The target was a PemK/MazF family toxin of a type II toxin-antitoxin system from a Candidatus Woesearchaeota archaeon: MKQQDLVWVKLPFSDFSGSKIRPAVIVSNNSYNGQGKNVVVCAVTSKLEPKPYSTTLNQENLSEGALPLKSRIRTDKILQIEKSLVEAPFARINNETFDRLVNEAVKLLKRGKE

The starting binder was a 126-residue nanobody, numbered sequentially rather than by an antibody scheme: QVQLQESGGGLVAAGGSLRLSCAASGNISNIIMFGWYRQAPGKERELVASIVEDDKTLYADSVKGRFTISRDNAKNTVYLAMASLKPEDTAVYYCAAVIQELDISAGEETINYLYWGQGTQVTVSS

This is the structural model for those sequences.
Amino acid sequence: MKQQDLVWVKLPFSDFSGSKIRPAVIVSNNSYNGQGKNVVVCAVTSKLEPKPYSTTLNQENLSEGALPLKSRIRTDKILQIEKSLVEAPFARINNETFDRLVNEAVKLLKRGKE
Amino acid sequence: QVQLQESGGGLVAAGGSLRLSCAASGNISNIIMFGWYRQAPGKERELVASIVEDDKTLYADSVKGRFTISRDNAKNTVYLAMASLKPEDTAVYYCAAVIQELDISAGEETINYLYWGQGTQVTVSS
């Protein structure tokens, strides 16, 4: 799994033979991804209301694969997760979209004026 | 509940062809994605191919040009046509399906479920 991959992430226990999954974007760099048991992701939501600290995700924002549903990447929902919870990728976001995602994350993390 | 049943695996000589099938049954109102995965002994399960729509596909680099994923929506079945098979293609092949439901209690957030088949063995002899 590589930086910019769109992946399915397993959620806690399901009542079904299937697993509940949610989409996420791998944002950690490939040096980090190659070391240890974890990756860092941004959550992806099907809620499309424009919000700060997020990036719209459509088919045109992908370099590979397909997006089943129009989505929004939450750059305010950053999670470290174990690789064992990540299924194989189903798409990749393009460089322009990833750079926009990083810019939104920087805005989130900058110190505000008091 | 969704059940996935693979078929079409077997033993084949290098350079040969196989066609895998995976039929979905049960509560299958909205399959948004099918995928084929494989796992060789001692290795991690890896994506081979996935399909959202007939022309929206993703292939692993190792199989591009040799494998073709397709789906028959009327039969809720996904196929993997494998040509020019190599010994390194030897693995258990798993079908996967992603089913999407709308969570009424959450309003507009979708819920996705991933289901796996039992797997079918493909063995390519040199």

The site centred on target Trp8 and the strand from Gly18 to Ile21. In the binder's CDR3, Asn112 and Leu114 formed backbone hydrogen bonds with that strand, while Glu109 and Thr110 reached a polar patch around target Arg22, Thr45 and Ser46. CDR1 and CDR2 met the target's Gly65 to Pro68 loop and Phe90. Nothing was measured in a laboratory: both structures and outcomes were computed predictions.

## Round 1: Tyr113Arg

Tyr113Arg in CDR3 was predicted to be a wash against the parent, the best design so far. Tyrosine had rested against target Lys20, whereas arginine hydrogen-bonded to the backbone of target Gly18. One contact may have offset the other, and the starting design remained the parent.

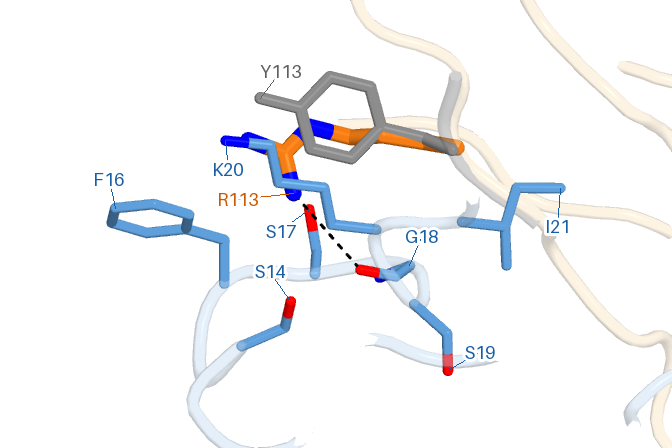
Tyr113Arg beside target Gly18 and Lys20, with the old side chain gray, the new one orange and target residues blue. Dashes in these pictures mark polar contacts in a single prediction; a bond that most other predictions lack is treated as absent in the text.

## Round 2: Ala106Glu

Under Ala106Glu, the modelled interface became neither stronger nor weaker. This CDR3 alanine had only grazed target Lys47, and glutamate found no lasting partner for its charge. The parent was kept.

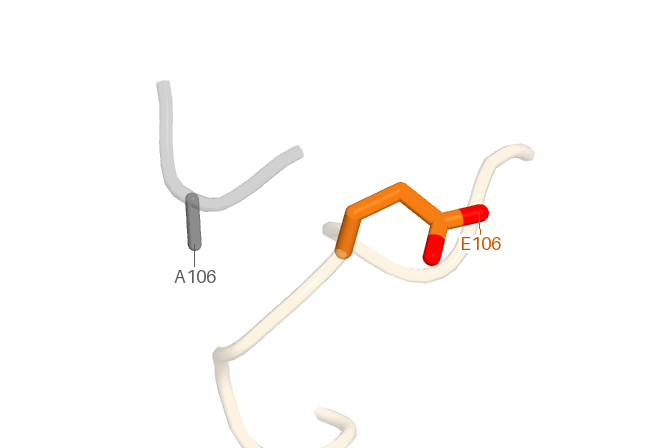
Ala106Glu, with the old binder laid onto the new pose and no target residue close enough to draw.

## Round 3: Val98Ile

Bearing Val98Ile, the binder was expected to bind with about unchanged strength. Both side chains at this CDR3 position lay against target Trp8 and Ile21, so the extra carbon reached no new partner. Binder Tyr37 lost contact with target Ala88, and the substitution was not kept.

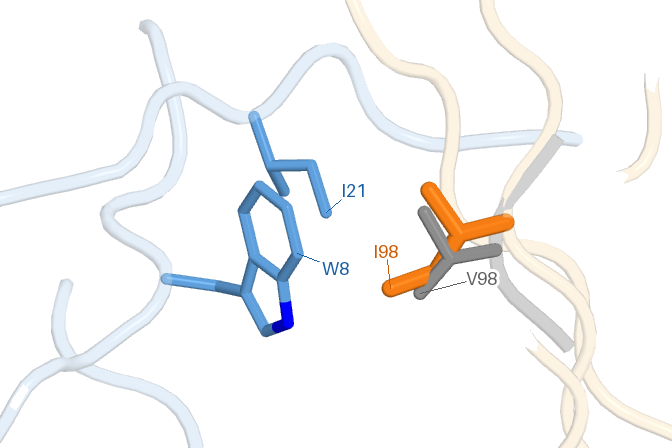
Val98Ile beside target Trp8 and Ile21.

## Round 4: Val98Phe

With Val98Phe, predicted binding went down. Valine had fitted against target Trp8 and Ile21, but phenylalanine could not be placed reliably. A space that accepted valine or isoleucine may have been too tight for a ring, although the uncertain structure could not confirm this.

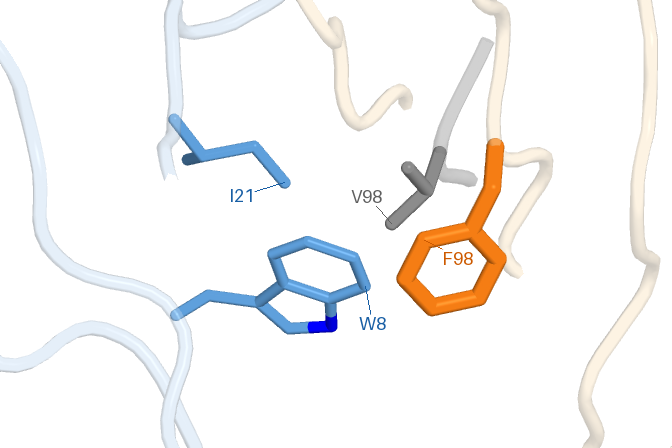
Val98Phe beside target Trp8 and Ile21.

## Round 5: Met33Ile

Met33Ile in CDR1 made no clear difference to predicted binding. The side chain exchanged target Phe90 for Pro68, while binder Val52 lost its own contact with that proline. Hydrophobic contact seemed to have been redistributed without net benefit, and methionine stayed.

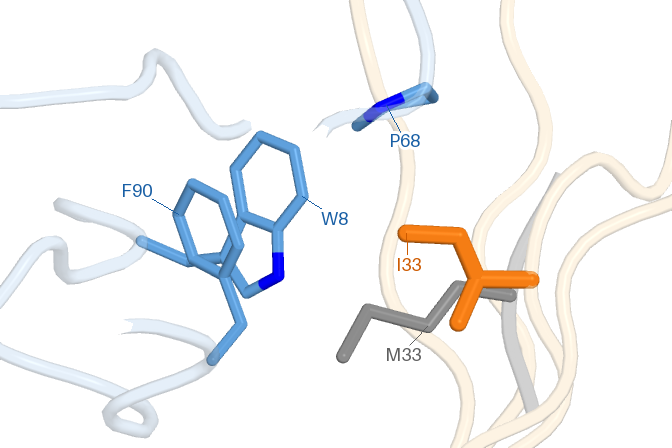
Met33Ile among target Trp8, Pro68 and Phe90.

## Round 6: Ser50Gly + Lys56Thr + Tyr113Leu

Under Ser50Gly + Lys56Thr + Tyr113Leu, the computed interface became weaker. In CDR2, Gly50 gave up a marginal contact with target Phe90, and position 56 switched from target Gln59 to Ala66. Leu113 still met target Lys20, but binder Thr110 lost its packing and backbone hydrogen bond with target Ser46. No single substitution could be blamed.

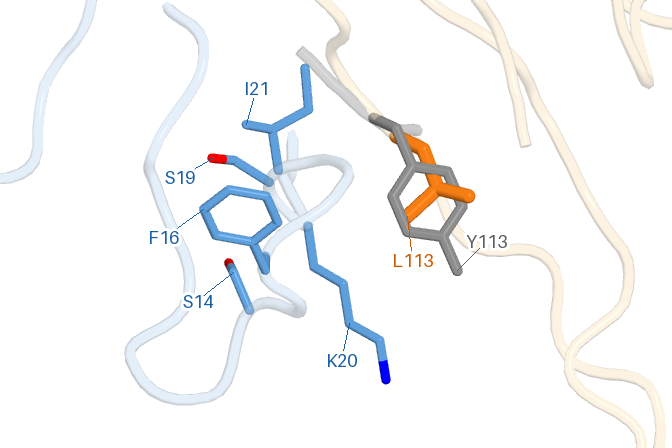
Tyr113Leu near target Phe16 and Lys20.

## Round 7: Ala106Pro

Bearing Ala106Pro, the binder was predicted to bind more strongly. Proline made no steady contact itself, but binder Glu109 gained packing against target Thr45 and a hydrogen bond to the Ser46 backbone, and binder Thr110 reached target Leu69. Proline restricts backbone rotation and may have steadied CDR3 in a favorable shape. This design became the parent.

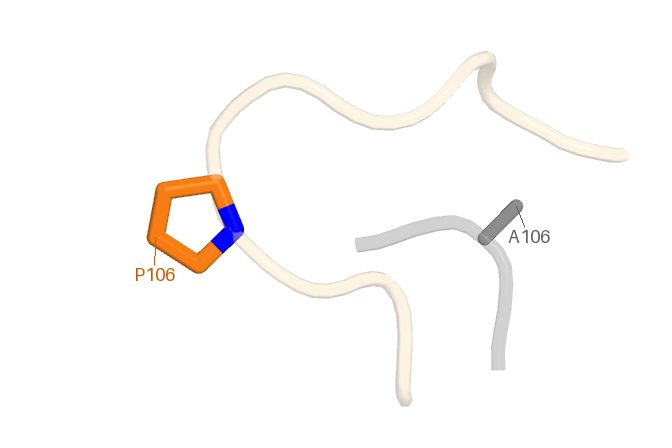
Ala106Pro, with the old binder superimposed on the new pose and no target residue near enough to show.

## Round 8: Tyr113Thr

With Tyr113Thr, expected binding fell. The parent's tyrosine lay against target Phe16 and Lys20, whereas threonine offered only a hydrogen bond to Lys20. Since arginine had been tolerated earlier, the position may favor a long side chain over a short, branched one.

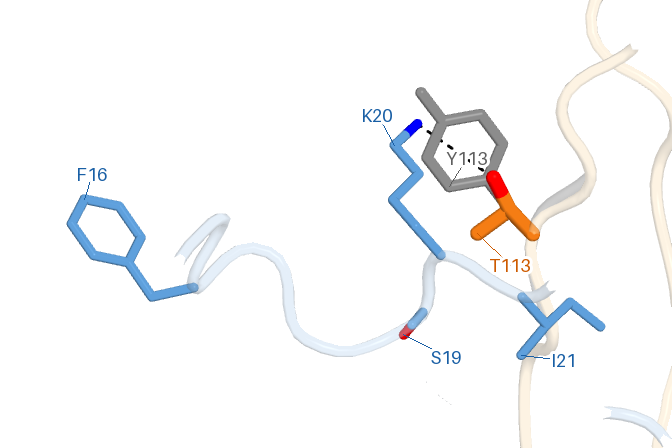
Tyr113Thr beside target Phe16 and Lys20.

## Round 9: Glu109Tyr

Glu109Tyr was a large predicted impairment. Glutamate had formed a salt bridge with target Arg22 and hydrogen bonds with Thr45 and the Ser46 backbone, while tyrosine merely brushed Ser46. Binder Thr110 also lost contacts with target Ser46 and Leu69. The bulky ring may have fitted this polar patch poorly, so the lost bonds were not necessarily the cause.

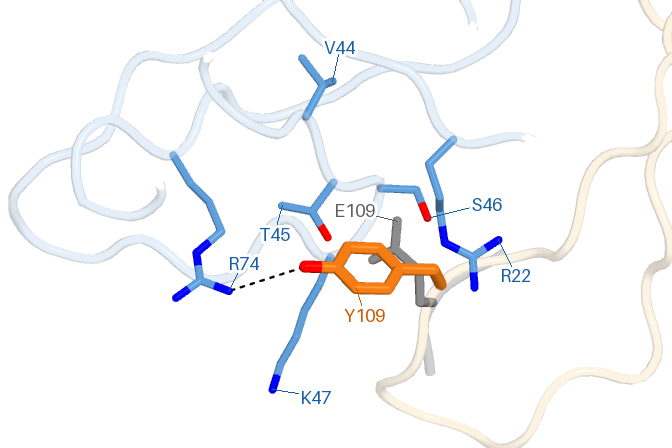
Glu109Tyr near target Arg22, Thr45 and Ser46.

## Round 10: Leu114Ala

Under Leu114Ala, the modelled interface weakened. Alanine kept the backbone bond to target Ser19 and the contact with Ile21, but no longer reached Glu87. Binder framework residues Tyr37 and Trp116 also lost hydrogen bonds to target Pro89 and Glu87, respectively. Leucine's bulk appeared to contribute beyond the backbone pairing.

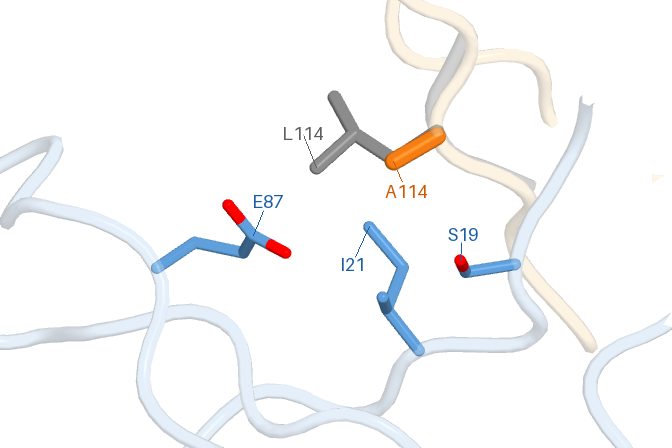
Leu114Ala beside target Ser19, Ile21 and Glu87.

## Round 11: Leu58Ile + Glu108Pro + Tyr113Ile

Bearing Leu58Ile + Glu108Pro + Tyr113Ile, the binder was expected to bind far less strongly. Ile58 in CDR2 lost target Glu64 and Phe90 while gaining Ala66, Pro108 remained peripheral, and Ile113 left target Phe16 and Lys20 for Gly18. The branched residue at 113 recalled round 8, but its share of the loss was not isolated.

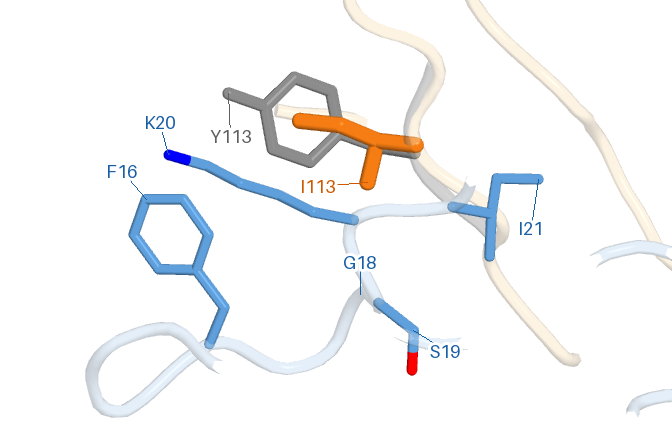
Tyr113Ile near target Phe16, Gly18 and Lys20.

## Round 12: Asn112Leu

With Asn112Leu, predicted binding went up. Leucine preserved the backbone bond and packing with target Ile21 and added contacts with Trp8 and Leu69. Binder Ile32 also gained target Leu69, and binder Leu114 gained target Trp8. A hydrocarbon side chain probably suited this hydrophobic cluster better than a polar amide. The new parent carried Ala106Pro + Asn112Leu.

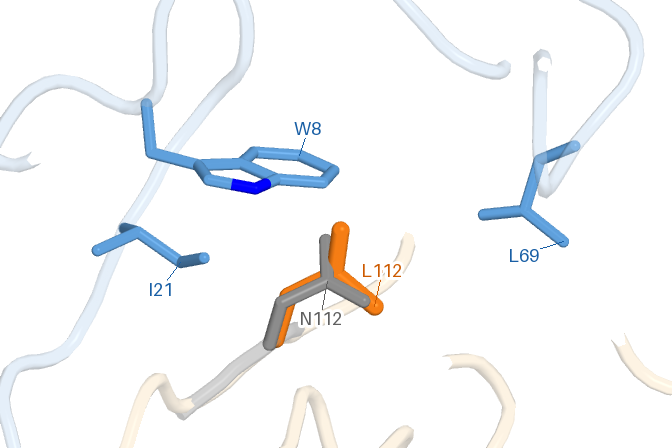
Asn112Leu among target Trp8, Ile21 and Leu69.

## Round 13: Ile32Val + Val52Phe + Leu112Val

Ile32Val + Val52Phe + Leu112Val was computed to be a large impairment. The shorter side chains at 32 in CDR1 and 112 in CDR3 both lost target Leu69, and Phe52 in CDR2 lost target Pro68. Poorer coverage of that hydrophobic loop was a plausible cause, though the three effects could not be separated.

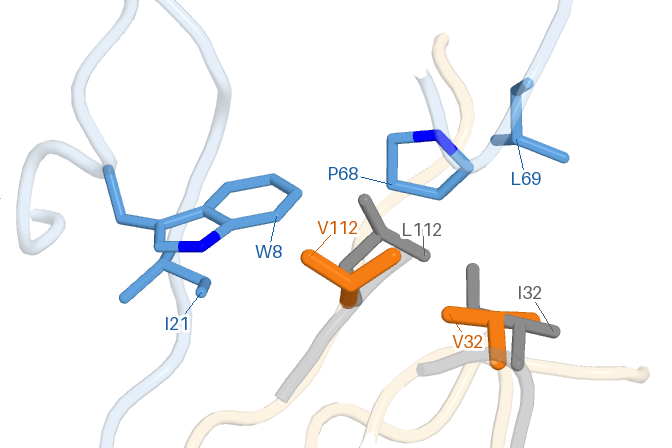
Leu112Val and Ile32Val with target Trp8, Ile21, Pro68 and Leu69.

## Round 14: Val52Thr

Under Val52Thr, the predicted interface stayed about as strong. Threonine, similar in shape to valine but more polar, kept target Ala66 and lost Pro68. That contact therefore seemed dispensable at this position. The parent retained valine.

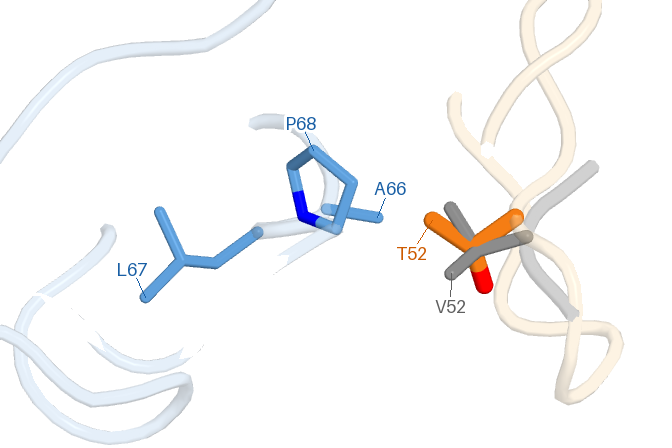
Val52Thr beside target Ala66, Leu67 and Pro68.

## Round 15: Ile32Leu + Met33Arg + Thr110Pro

Bearing Ile32Leu + Met33Arg + Thr110Pro, the binder was modelled as binding much less strongly. Leu32 kept its partners, but Arg33 lost target Pro68 and brought a charge to a hydrophobic surface. Pro110, which has neither a hydroxyl nor a backbone NH, lost both hydrogen bonds to target Ser46 and the contact with Leu69. Either of those two substitutions could have contributed.

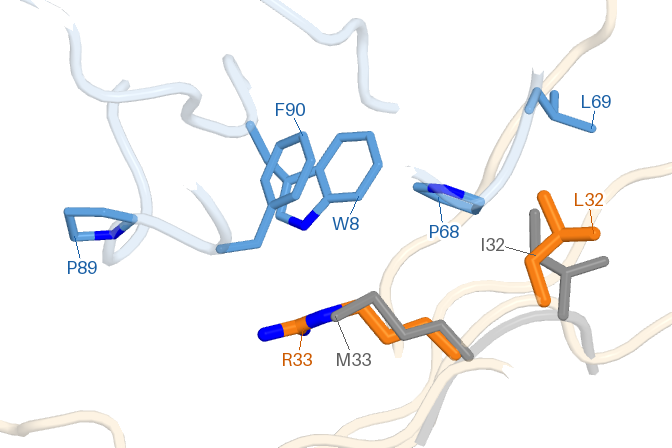
Met33Arg and Ile32Leu near target Pro68, Leu69 and Phe90.

## Round 16: Glu108Asp + Leu114Trp + Tyr115Lys

With Glu108Asp + Leu114Trp + Tyr115Lys, computed binding dropped sharply. Asp108 stayed marginal and Trp114 kept leucine's partners, but Lys115 lost the tyrosine's contacts with target Ser17 and Gly18. Hydrogen bonds from binder Gln1, Tyr37 and Trp116 to the target also disappeared. Loss of the ring at 115, crowding at 114, or both may have been responsible.

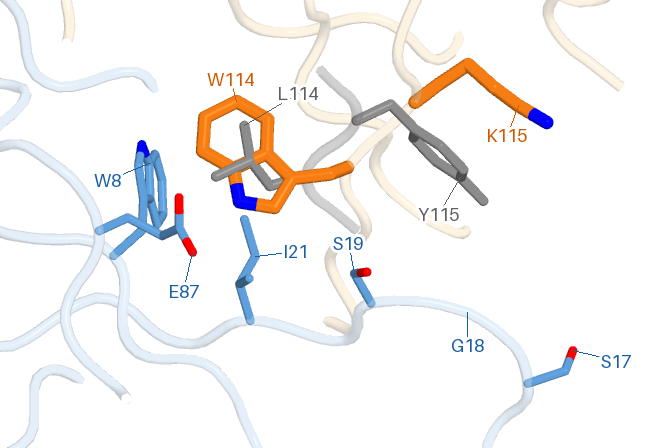
Leu114Trp and Tyr115Lys with target Trp8, Ser17, Gly18, Ile21 and Glu87.

## Round 17: Val52Phe + Glu109Thr + Tyr115Trp

Val52Phe + Glu109Thr + Tyr115Trp was predicted to impair binding greatly. Phe52 retained target Ala66 and Pro68 this time. Thr109 lost the hydrogen bonds to target Thr45 and Ser46, Trp115 lost target Gly18, and binder Leu112 parted from target Leu69. The losses were too dispersed to assign to one substitution.

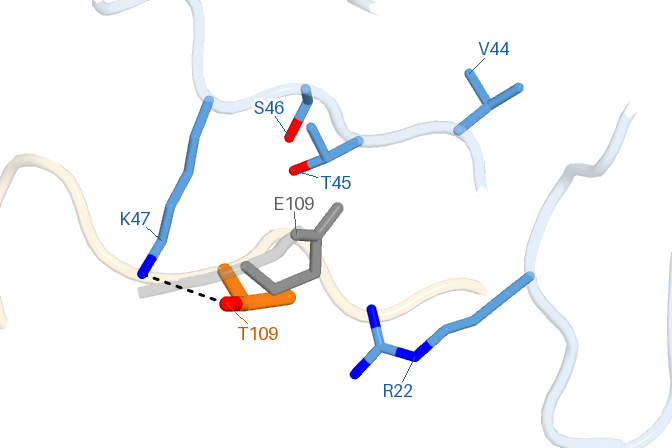
Glu109Thr near target Arg22, Thr45, Ser46 and Lys47.

## Round 18: Leu58Ala + Glu108Gly + Glu109Lys

Under Leu58Ala + Glu108Gly + Glu109Lys, the modelled interface became stronger. The contacts did not explain this: Ala58 kept only target Gly65, neither Gly108 nor Lys109 held the target steadily, and binder Thr110 lost its backbone bond to target Ser46 and its contact with Leu69. A change in loop flexibility or charge may have helped, but no substitution was tested alone. All three were carried forward.

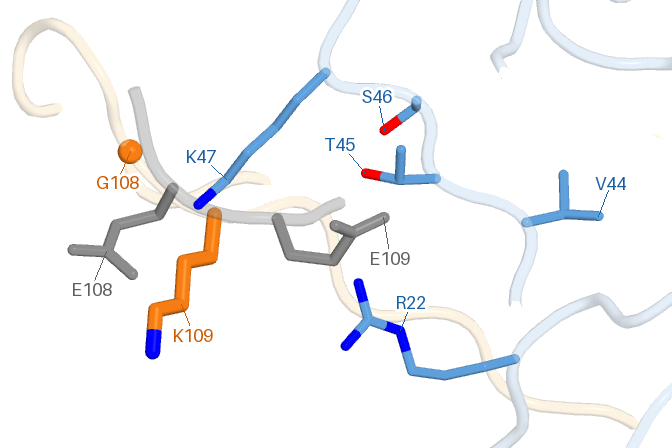
Glu109Lys and Glu108Gly with target Arg22, Thr45, Ser46 and Lys47.

## The resulting design

The best design carried Leu58Ala + Ala106Pro + Glu108Gly + Glu109Lys + Asn112Leu. Its interface was modelled with confidence and predicted to be far better than that of the start.

Its sequence was: QVQLQESGGGLVAAGGSLRLSCAASGNISNIIMFGWYRQAPGKERELVASIVEDDKTAYADSVKGRFTISRDNAKNTVYLAMASLKPEDTAVYYCAAVIQELDISPGGKTILYLYWGQGTQVTVSS

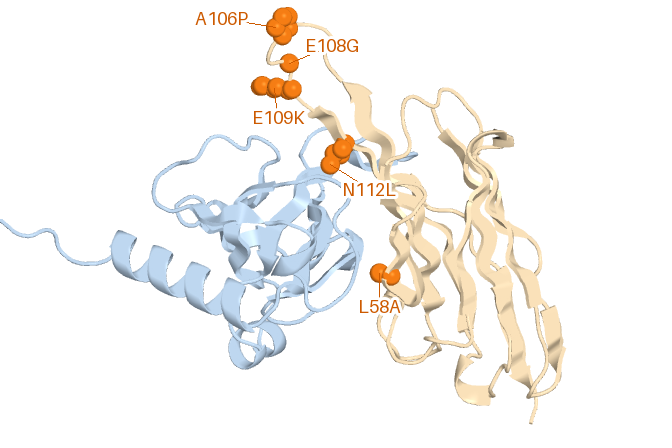
The whole final complex, with the target pale blue, the binder pale orange and side chains that differ from the start as orange spheres.

The predictions favored a CDR3 that paired its backbone with target Ser19 and Ile21 and covered target Trp8, Ile21 and Leu69 with aliphatic side chains: leucine at binder positions 112 and 114, and valine or isoleucine at 98. Proline at 106 helped, apparently through loop shape. Binder Tyr113 and Tyr115 covered target Lys20, Ser17 and Gly18, while hydrophobic residues at 32 and 33 covered target Pro68, Leu69 and Phe90. The evidence for 32 and 115 came only from combined substitutions.

The predictions disfavored phenylalanine at binder position 98, tyrosine at 109, a short branched residue at 113 and truncation to alanine at 114. The polar contacts of binder Glu109 were dispensable in at least one combination, so the best-supported priority was well-fitted hydrophobic packing around the paired strand.